The starting design was a helical minibinder of 89 residues that lay with its first and third helices against a DNA-binding helix-turn-helix protein from Leptospira.

Target: MTDEAKRLQKFMKQLGLTQVQIANETGYSQASISRYINGRDMDMQFLLKLKERYNANPIWFPTGEGSMFLSSSEELDKQTDEIRFLIRGLKEREGMLQFVQRIVKTTDSEWKKVQEMVRLLLGQDD

Starting design: SIPATIFRLKIGTVQLAKKALELAIAADPGNETPEDRAEYREAAQQIRDAIAEIEKVKAAAKEEEDRKKLQRLIDTLQDALDLVQILLS

Structure prediction before any mutation:
Amino acid sequence: MTDEAKRLQKFMKQLGLTQVQIANETGYSQASISRYINGRDMDMQFLLKLKERYNANPIWFPTGEGSMFLSSSEELDKQTDEIRFLIRGLKEREGMLQFVQRIVKTTDSEWKKVQEMVRLLLGQDD
Amino acid sequence: SIPATIFRLKIGTVQLAKKALELAIAADPGNETPEDRAEYREAAQQIRDAIAEIEKVKAAAKEEEDRKKLQRLIDTLQDALDLVQILLS
């Protein structure tokens, strides 16, 4: 068994994934997953699918270098908190979502005018 | 195992919540196509399905710490679902 195949099996065990689950979620056949588990070289497209679906570090499988995942459990918790904060701000503050939707569509010239108005309202307080 | 499942569910939760945020910010109310609205409905369904999966895992979890982690993910996804449903309203 190749080191790459051993790392794929370790990855699946870490995430509690079956061959069927990986096949379904990556769009690869179960036969292809079985071949990778049995030591066939994992192609770059498959490694990129693992990155996309599972936050997998694609360099780790062939090399053993770095970590299995691009983000730790703790970083995922931080990302969750940050995203939830933003979502709550958009959905709970009256008019906030509509304001952001409008602002992201402004031209650079319009955006500078918005920035100047905010500066005058908030940054002129002594 | 439950800890391994929780880690995988954290990944999915972040991805779905980011998707909800991206859709909401990019939306152009009053100028939406049927394709835009179909995308919102699909995202809402994906979030509902994820919540349902996490609820099943939570019901099977024996440790209170694990149930709390799973509830945190449910709460995050519910916030994301609420946001997408604003787009559909």

All structures and binding outcomes described here were computed, not measured.

Along the binder's helix 1, Phe7, Arg8 and Ile11 covered a patch including target Leu15, Leu17, Tyr54 and Phe69, while binder Leu21 and Ile25 met hydrophobic residues around target Leu90. On helix 3, Asp79 formed salt bridges with target Arg84, Arg88 and Lys91.

After V14F, the predicted affinity for the target was about the same. In helix 1, valine had touched target Gln79, and the larger ring also reached Leu76, Thr80 and Ile83. The extra packing brought no evident benefit, and the starting design was retained.

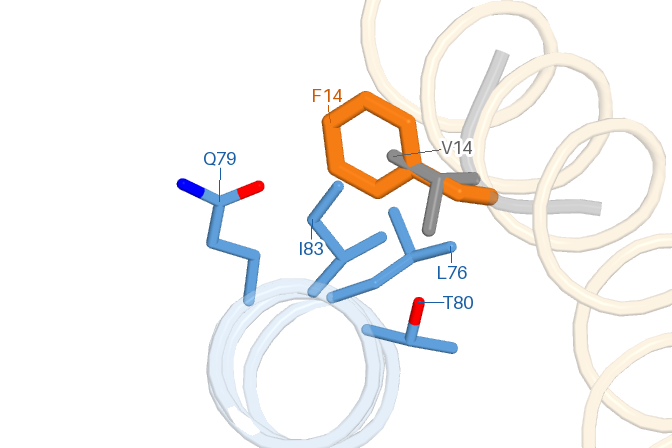
V14F, with the old side chain gray, the new one orange, and target Leu76, Gln79, Thr80 and Ile83 blue. Here and below, any dashes link polar atoms that lie close in one sampled model; some don't hold up in repeat predictions, and the text doesn't count them.

For V14F/D82E/I86K, modelled binding was steady. Binder Phe14 packed as before. On helix 3, Glu82 preserved aspartate's salt bridge to target Lys91, and Lys86 leaned on that residue as isoleucine had.

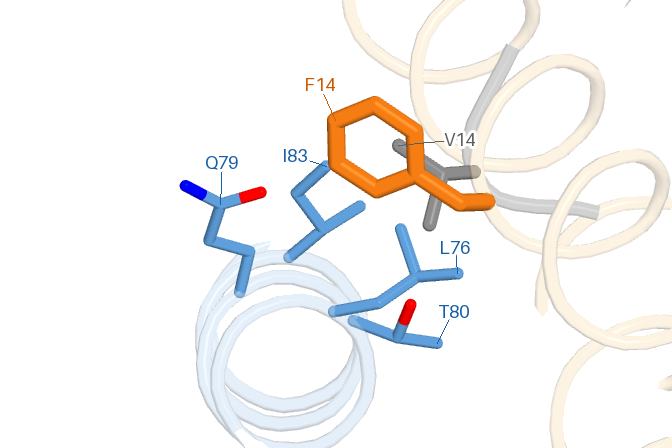
V14F beside target Leu76, Gln79, Thr80 and Ile83.

Due to A4Y/A17F/D79Y, the predicted interaction was severely undermined. In helix 1, Tyr4 reached target Gln14 and Phe17 reached target Thr80, Ile83, Arg84 and Ile87, where the alanines had made little contact. Binder Tyr79, however, gave up aspartate's salt bridges and merely rested on target Arg84. The lost charge was a plausible cause, although the added bulk may have contributed.

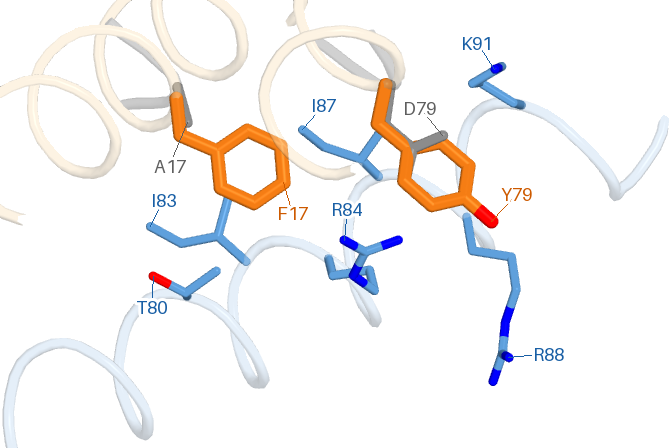
D79Y and A17F with target Thr80, Ile83, Arg84, Ile87, Arg88 and Lys91.

All told, the V14F/A24G/A27S variant was predicted to bind much like the start. Binder Phe14 again broadened the packing, and Gly24 kept alanine's backbone hydrogen bond to target Gln101. In the following loop, Ser27 lost a backbone hydrogen bond to target Lys105.

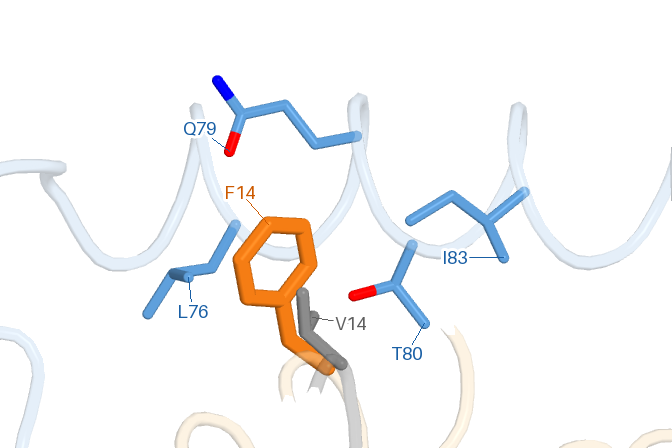
V14F against target Leu76, Gln79, Thr80 and Ile83.

After V14A/R72K/A80Q, computed affinity was essentially unchanged. Binder Ala14 no longer reached target Gln79. On helix 3, Lys72 kept arginine's salt bridge to target Asp81 but not to Asp77, and Gln80, like alanine, only grazed target Ile87. The lost contacts appeared dispensable.

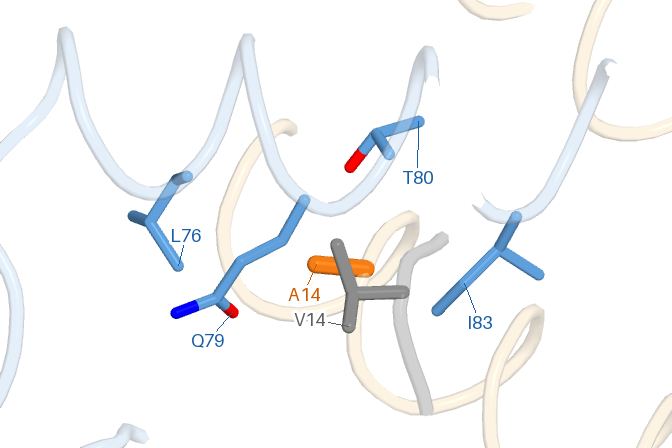
V14A near target Leu76, Gln79, Thr80 and Ile83.

For F7R/V14F/I54T, predicted binding was higher. Binder Phe7 had packed against target Leu15, Phe69, Ser73 and Leu76, whereas arginine donated a hydrogen bond to the backbone of target Gln14. Binder position 54, in helix 2, made no lasting contact either way, and V14F alone had been neutral. This pointed to F7R without isolating it. The variant became the best design so far, carrying all three substitutions forward.

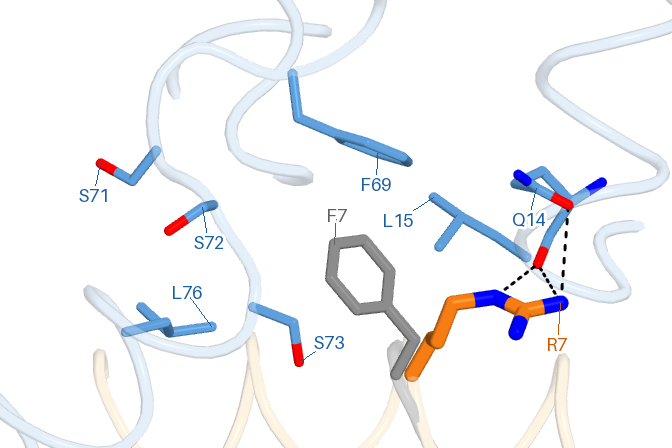
F7R among target Gln14, Leu15, Phe69, Ser73 and Leu76.

Due to R8Q/A27Q/D79E, the modelled interaction was greatly weakened. Binder Gln8 kept arginine's packing and added a hydrogen bond to the backbone of target Leu15, while binder Gln27 bonded to target Gln101 instead of Lys105. Binder Glu79 still paired with target Arg84 and Arg88 but lost Lys91. The acid's length may therefore matter, though it was not changed alone.

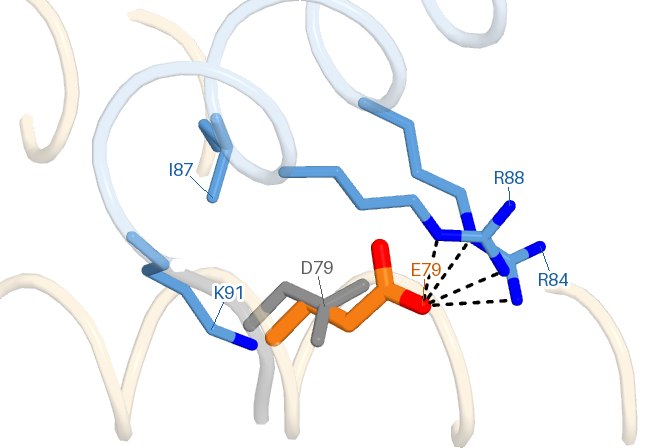
D79E facing target Arg84, Ile87, Arg88 and Lys91.

All told, the D75L variant was expected to bind about as well as the best design so far. Aspartate and leucine both only brushed target Arg84 from helix 3, so the new hydrophobic side chain probably had little to bury against.

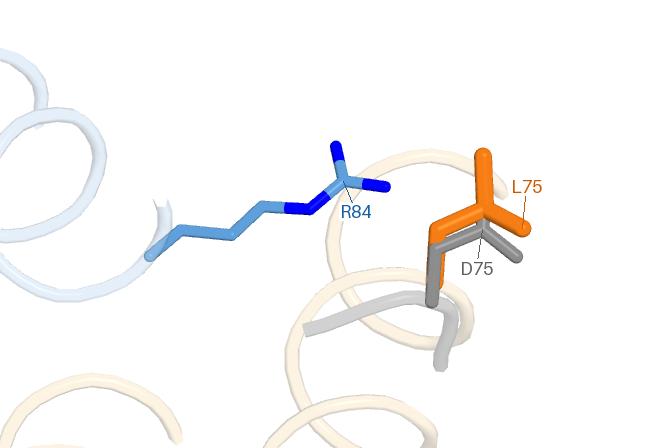
D75L near target Arg84.

After D82E, predicted affinity stayed about level. Either acid at this helix 3 position packed against target Lys91 and formed a salt bridge with it, the flexible lysine presumably accommodating the extra methylene group.

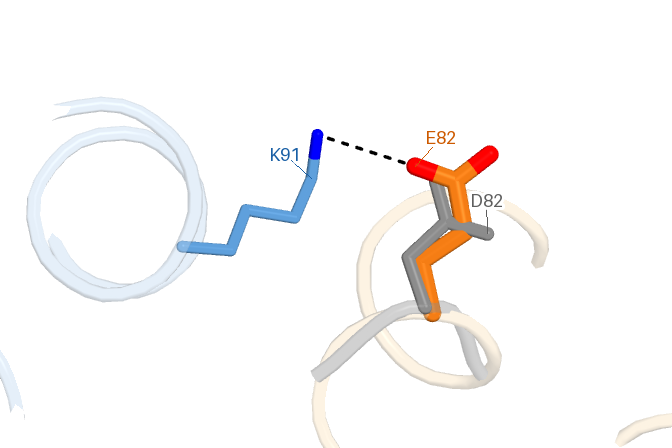
D82E beside target Lys91.

For I11F, computed binding was steady. Binder Ile11 lay against target Leu15, Tyr54, Asn55 and Leu76, and phenylalanine exchanged the Leu15 contact for Arg53. The site seemed to accept a larger hydrophobic residue without rewarding it.

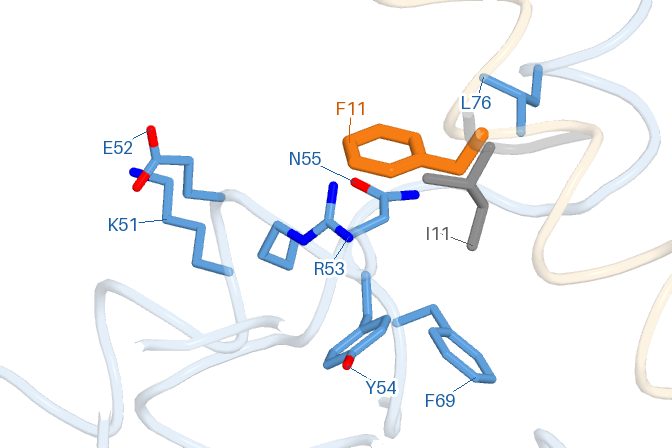
I11F among target Arg53, Tyr54, Asn55, Phe69 and Leu76.

With A27E, the predicted interaction was largely undisturbed. This binder loop residue traded its backbone hydrogen bond to target Lys105 for a hydrogen bond to target Gln101, apparently an even exchange.

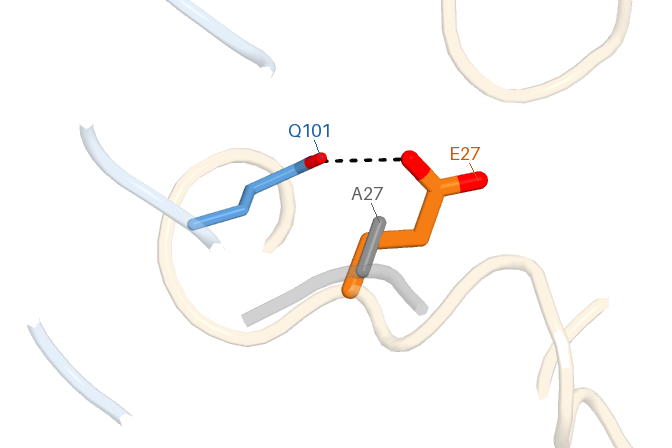
A27E beside target Gln101.

All told, the R8A/P34E/R41K variant was predicted to bind more weakly. Binder Arg8 had lain against target Leu15 and Leu17, whereas alanine, in a shifted pose, met Arg53 and Tyr54. Binder Gln15 also lost its hydrogen bonds to the target backbone. Because the other substitutions sat in helix 2 without stable target contacts, losing the long arginine at position 8 was the likeliest cause.

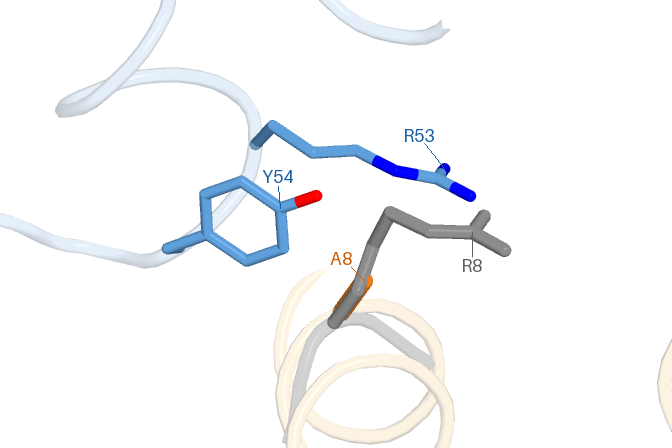
R8A with target Arg53 and Tyr54, the old binder superimposed on the new pose.

After A24G, modelled affinity was much the same. This helix 1 residue bonded to target Gln101 through its own backbone, which glycine could do as readily as alanine.

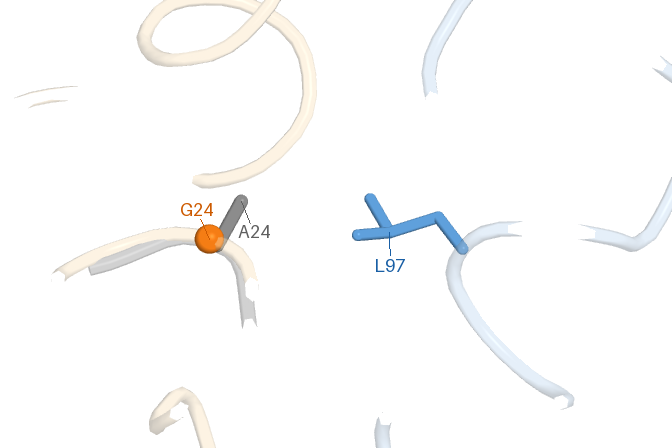
A24G with target Leu97.

For K10R/I11E/D28K, predicted binding was lower. Binder Arg10 kept lysine's salt bridge to target Asp77 and added contacts with Ser73 and Leu76. However, binder Glu11 lost isoleucine's packing around target Tyr54, and reversing the charge of binder loop residue Asp28 broke its salt bridge to target Lys105. Either loss could have outweighed the gain.

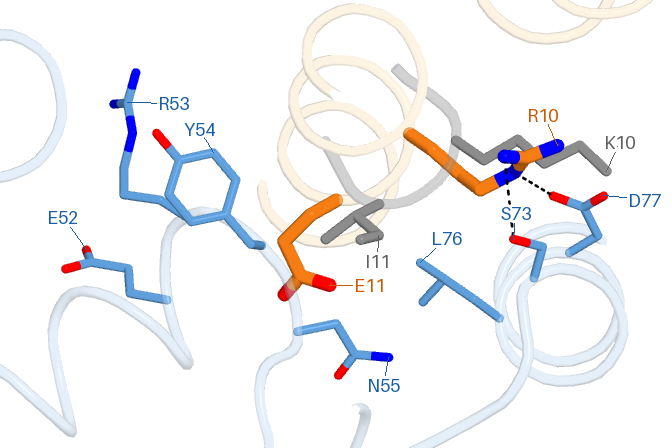
I11E and K10R with target Tyr54, Asn55, Ser73, Leu76 and Asp77.

Due to Q15N, the computed interaction was reinforced. Both amides reached from helix 1 to form hydrogen bonds with the backbone of target Glu52 and Arg53, so the contacts did not explain the gain. Perhaps the shorter side chain surrendered less freedom on binding. This variant became the best design so far.

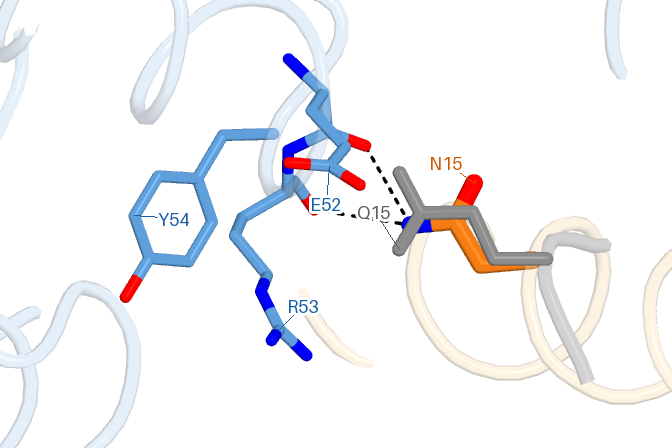
Q15N beside target Glu52, Arg53 and Tyr54.

All told, the R7F variant was expected to bind more weakly. Binder Arg7 now rested on target Leu15 and Phe69, and the restored phenylalanine added Ser73 and Leu76. This isolated a preference for arginine over phenylalanine that the extent of packing could not explain.

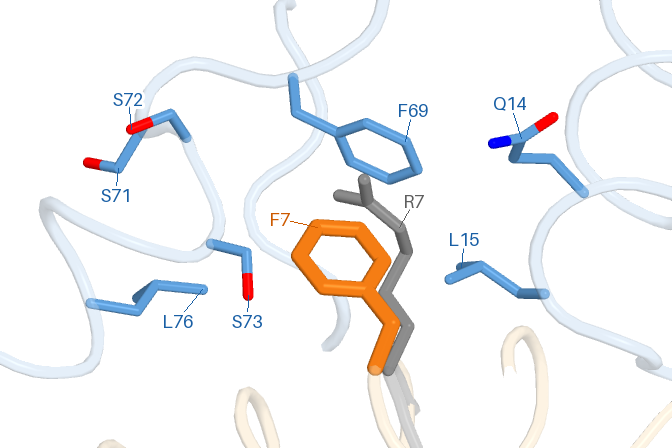
R7F among target Gln14, Leu15, Phe69, Ser73 and Leu76.

After I11V, predicted affinity was far lower. Valine, just one carbon smaller, kept target Tyr54 and Asn55 but lost Leu15, Phe69 and Leu76. Binder Arg7 and Arg8 also came away from target Leu15. Sufficient hydrophobic bulk at position 11 appeared to seat this whole end of helix 1.

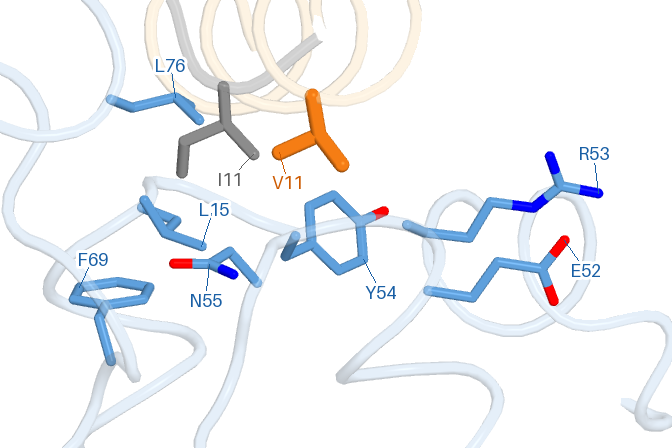
I11V among target Leu15, Tyr54, Asn55, Phe69 and Leu76.

For R8V/D79Q/D82Y, modelled binding was much lower. Binder Val8 touched target Tyr54 instead of Leu15 and Leu17. On helix 3, Gln79 and Tyr82 packed against target Arg84 and Lys91, respectively, but the aspartates' salt bridges were gone. Leaving the basic patch without countercharges probably hurt, though this could not be separated from R8V.

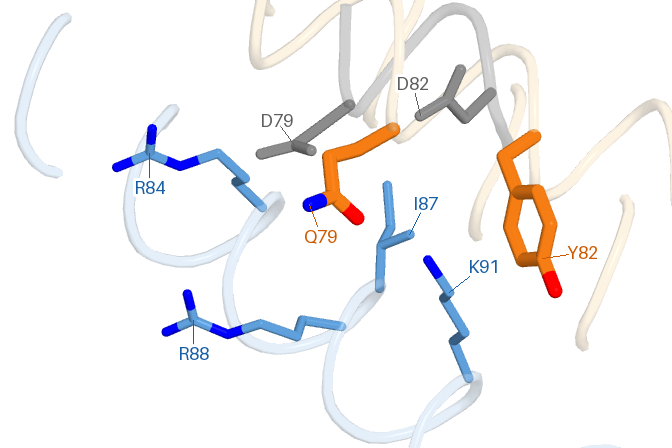
D79Q and D82Y facing target Arg84, Ile87, Arg88 and Lys91.

With R7N, the predicted interaction was essentially undisturbed. Asparagine only skimmed target Gln14 and Leu15, giving up arginine's packing on Leu15 and Phe69. The earlier benefit at binder position 7 thus seemed to come from removing phenylalanine more than from any arginine contact. Arg7 was retained.

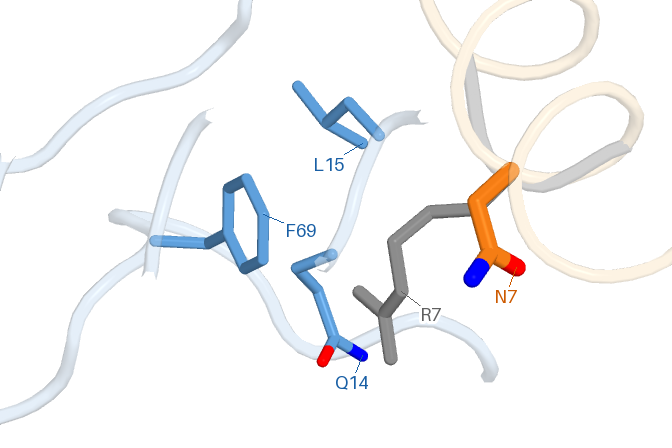
R7N near target Gln14, Leu15 and Phe69.

The best design overall carried F7R/V14F/Q15N/I54T. It was predicted to bind far better than the start, with a confidently modelled interface.

Final design: SIPATIRRLKIGTFNLAKKALELAIAADPGNETPEDRAEYREAAQQIRDAIAETEKVKAAAKEEEDRKKLQRLIDTLQDALDLVQILLS

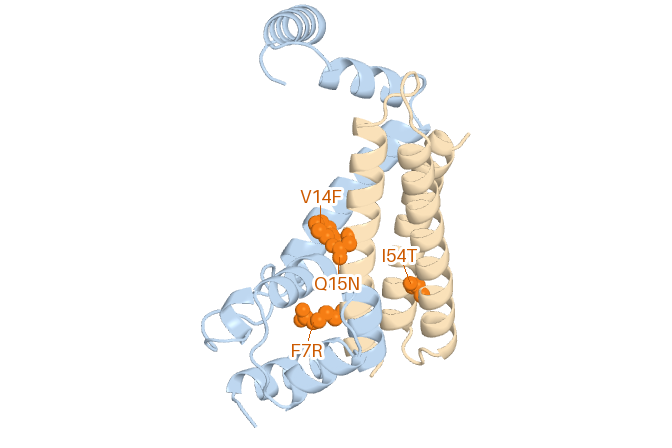
The final complex, with the target pale blue, the binder pale orange and the substituted side chains as orange spheres.

Against this target, the predictions favored a binder with a substantial hydrophobic residue at position 11, isoleucine or phenylalanine, against target Tyr54 and Leu76. Nearby, they preferred asparagine to glutamine at binder position 15, bonded to the target backbone, and a polar residue, arginine or asparagine, at position 7. They also supported keeping binder Arg8 against target Leu15 and Leu17, and binder Asp79 among target Arg84, Arg88 and Lys91, although both were replaced only in combinations. Binder Leu21, Ile25 and Leu83 supplied further hydrophobic packing but were never varied, while positions 14, 24, 27 and 75 tolerated change and position 82 accepted either acid. The clearest things to avoid were valine at position 11 and phenylalanine at 7, followed, less certainly, by a charge at 11, a shorter side chain at 8 and any replacement of Asp79.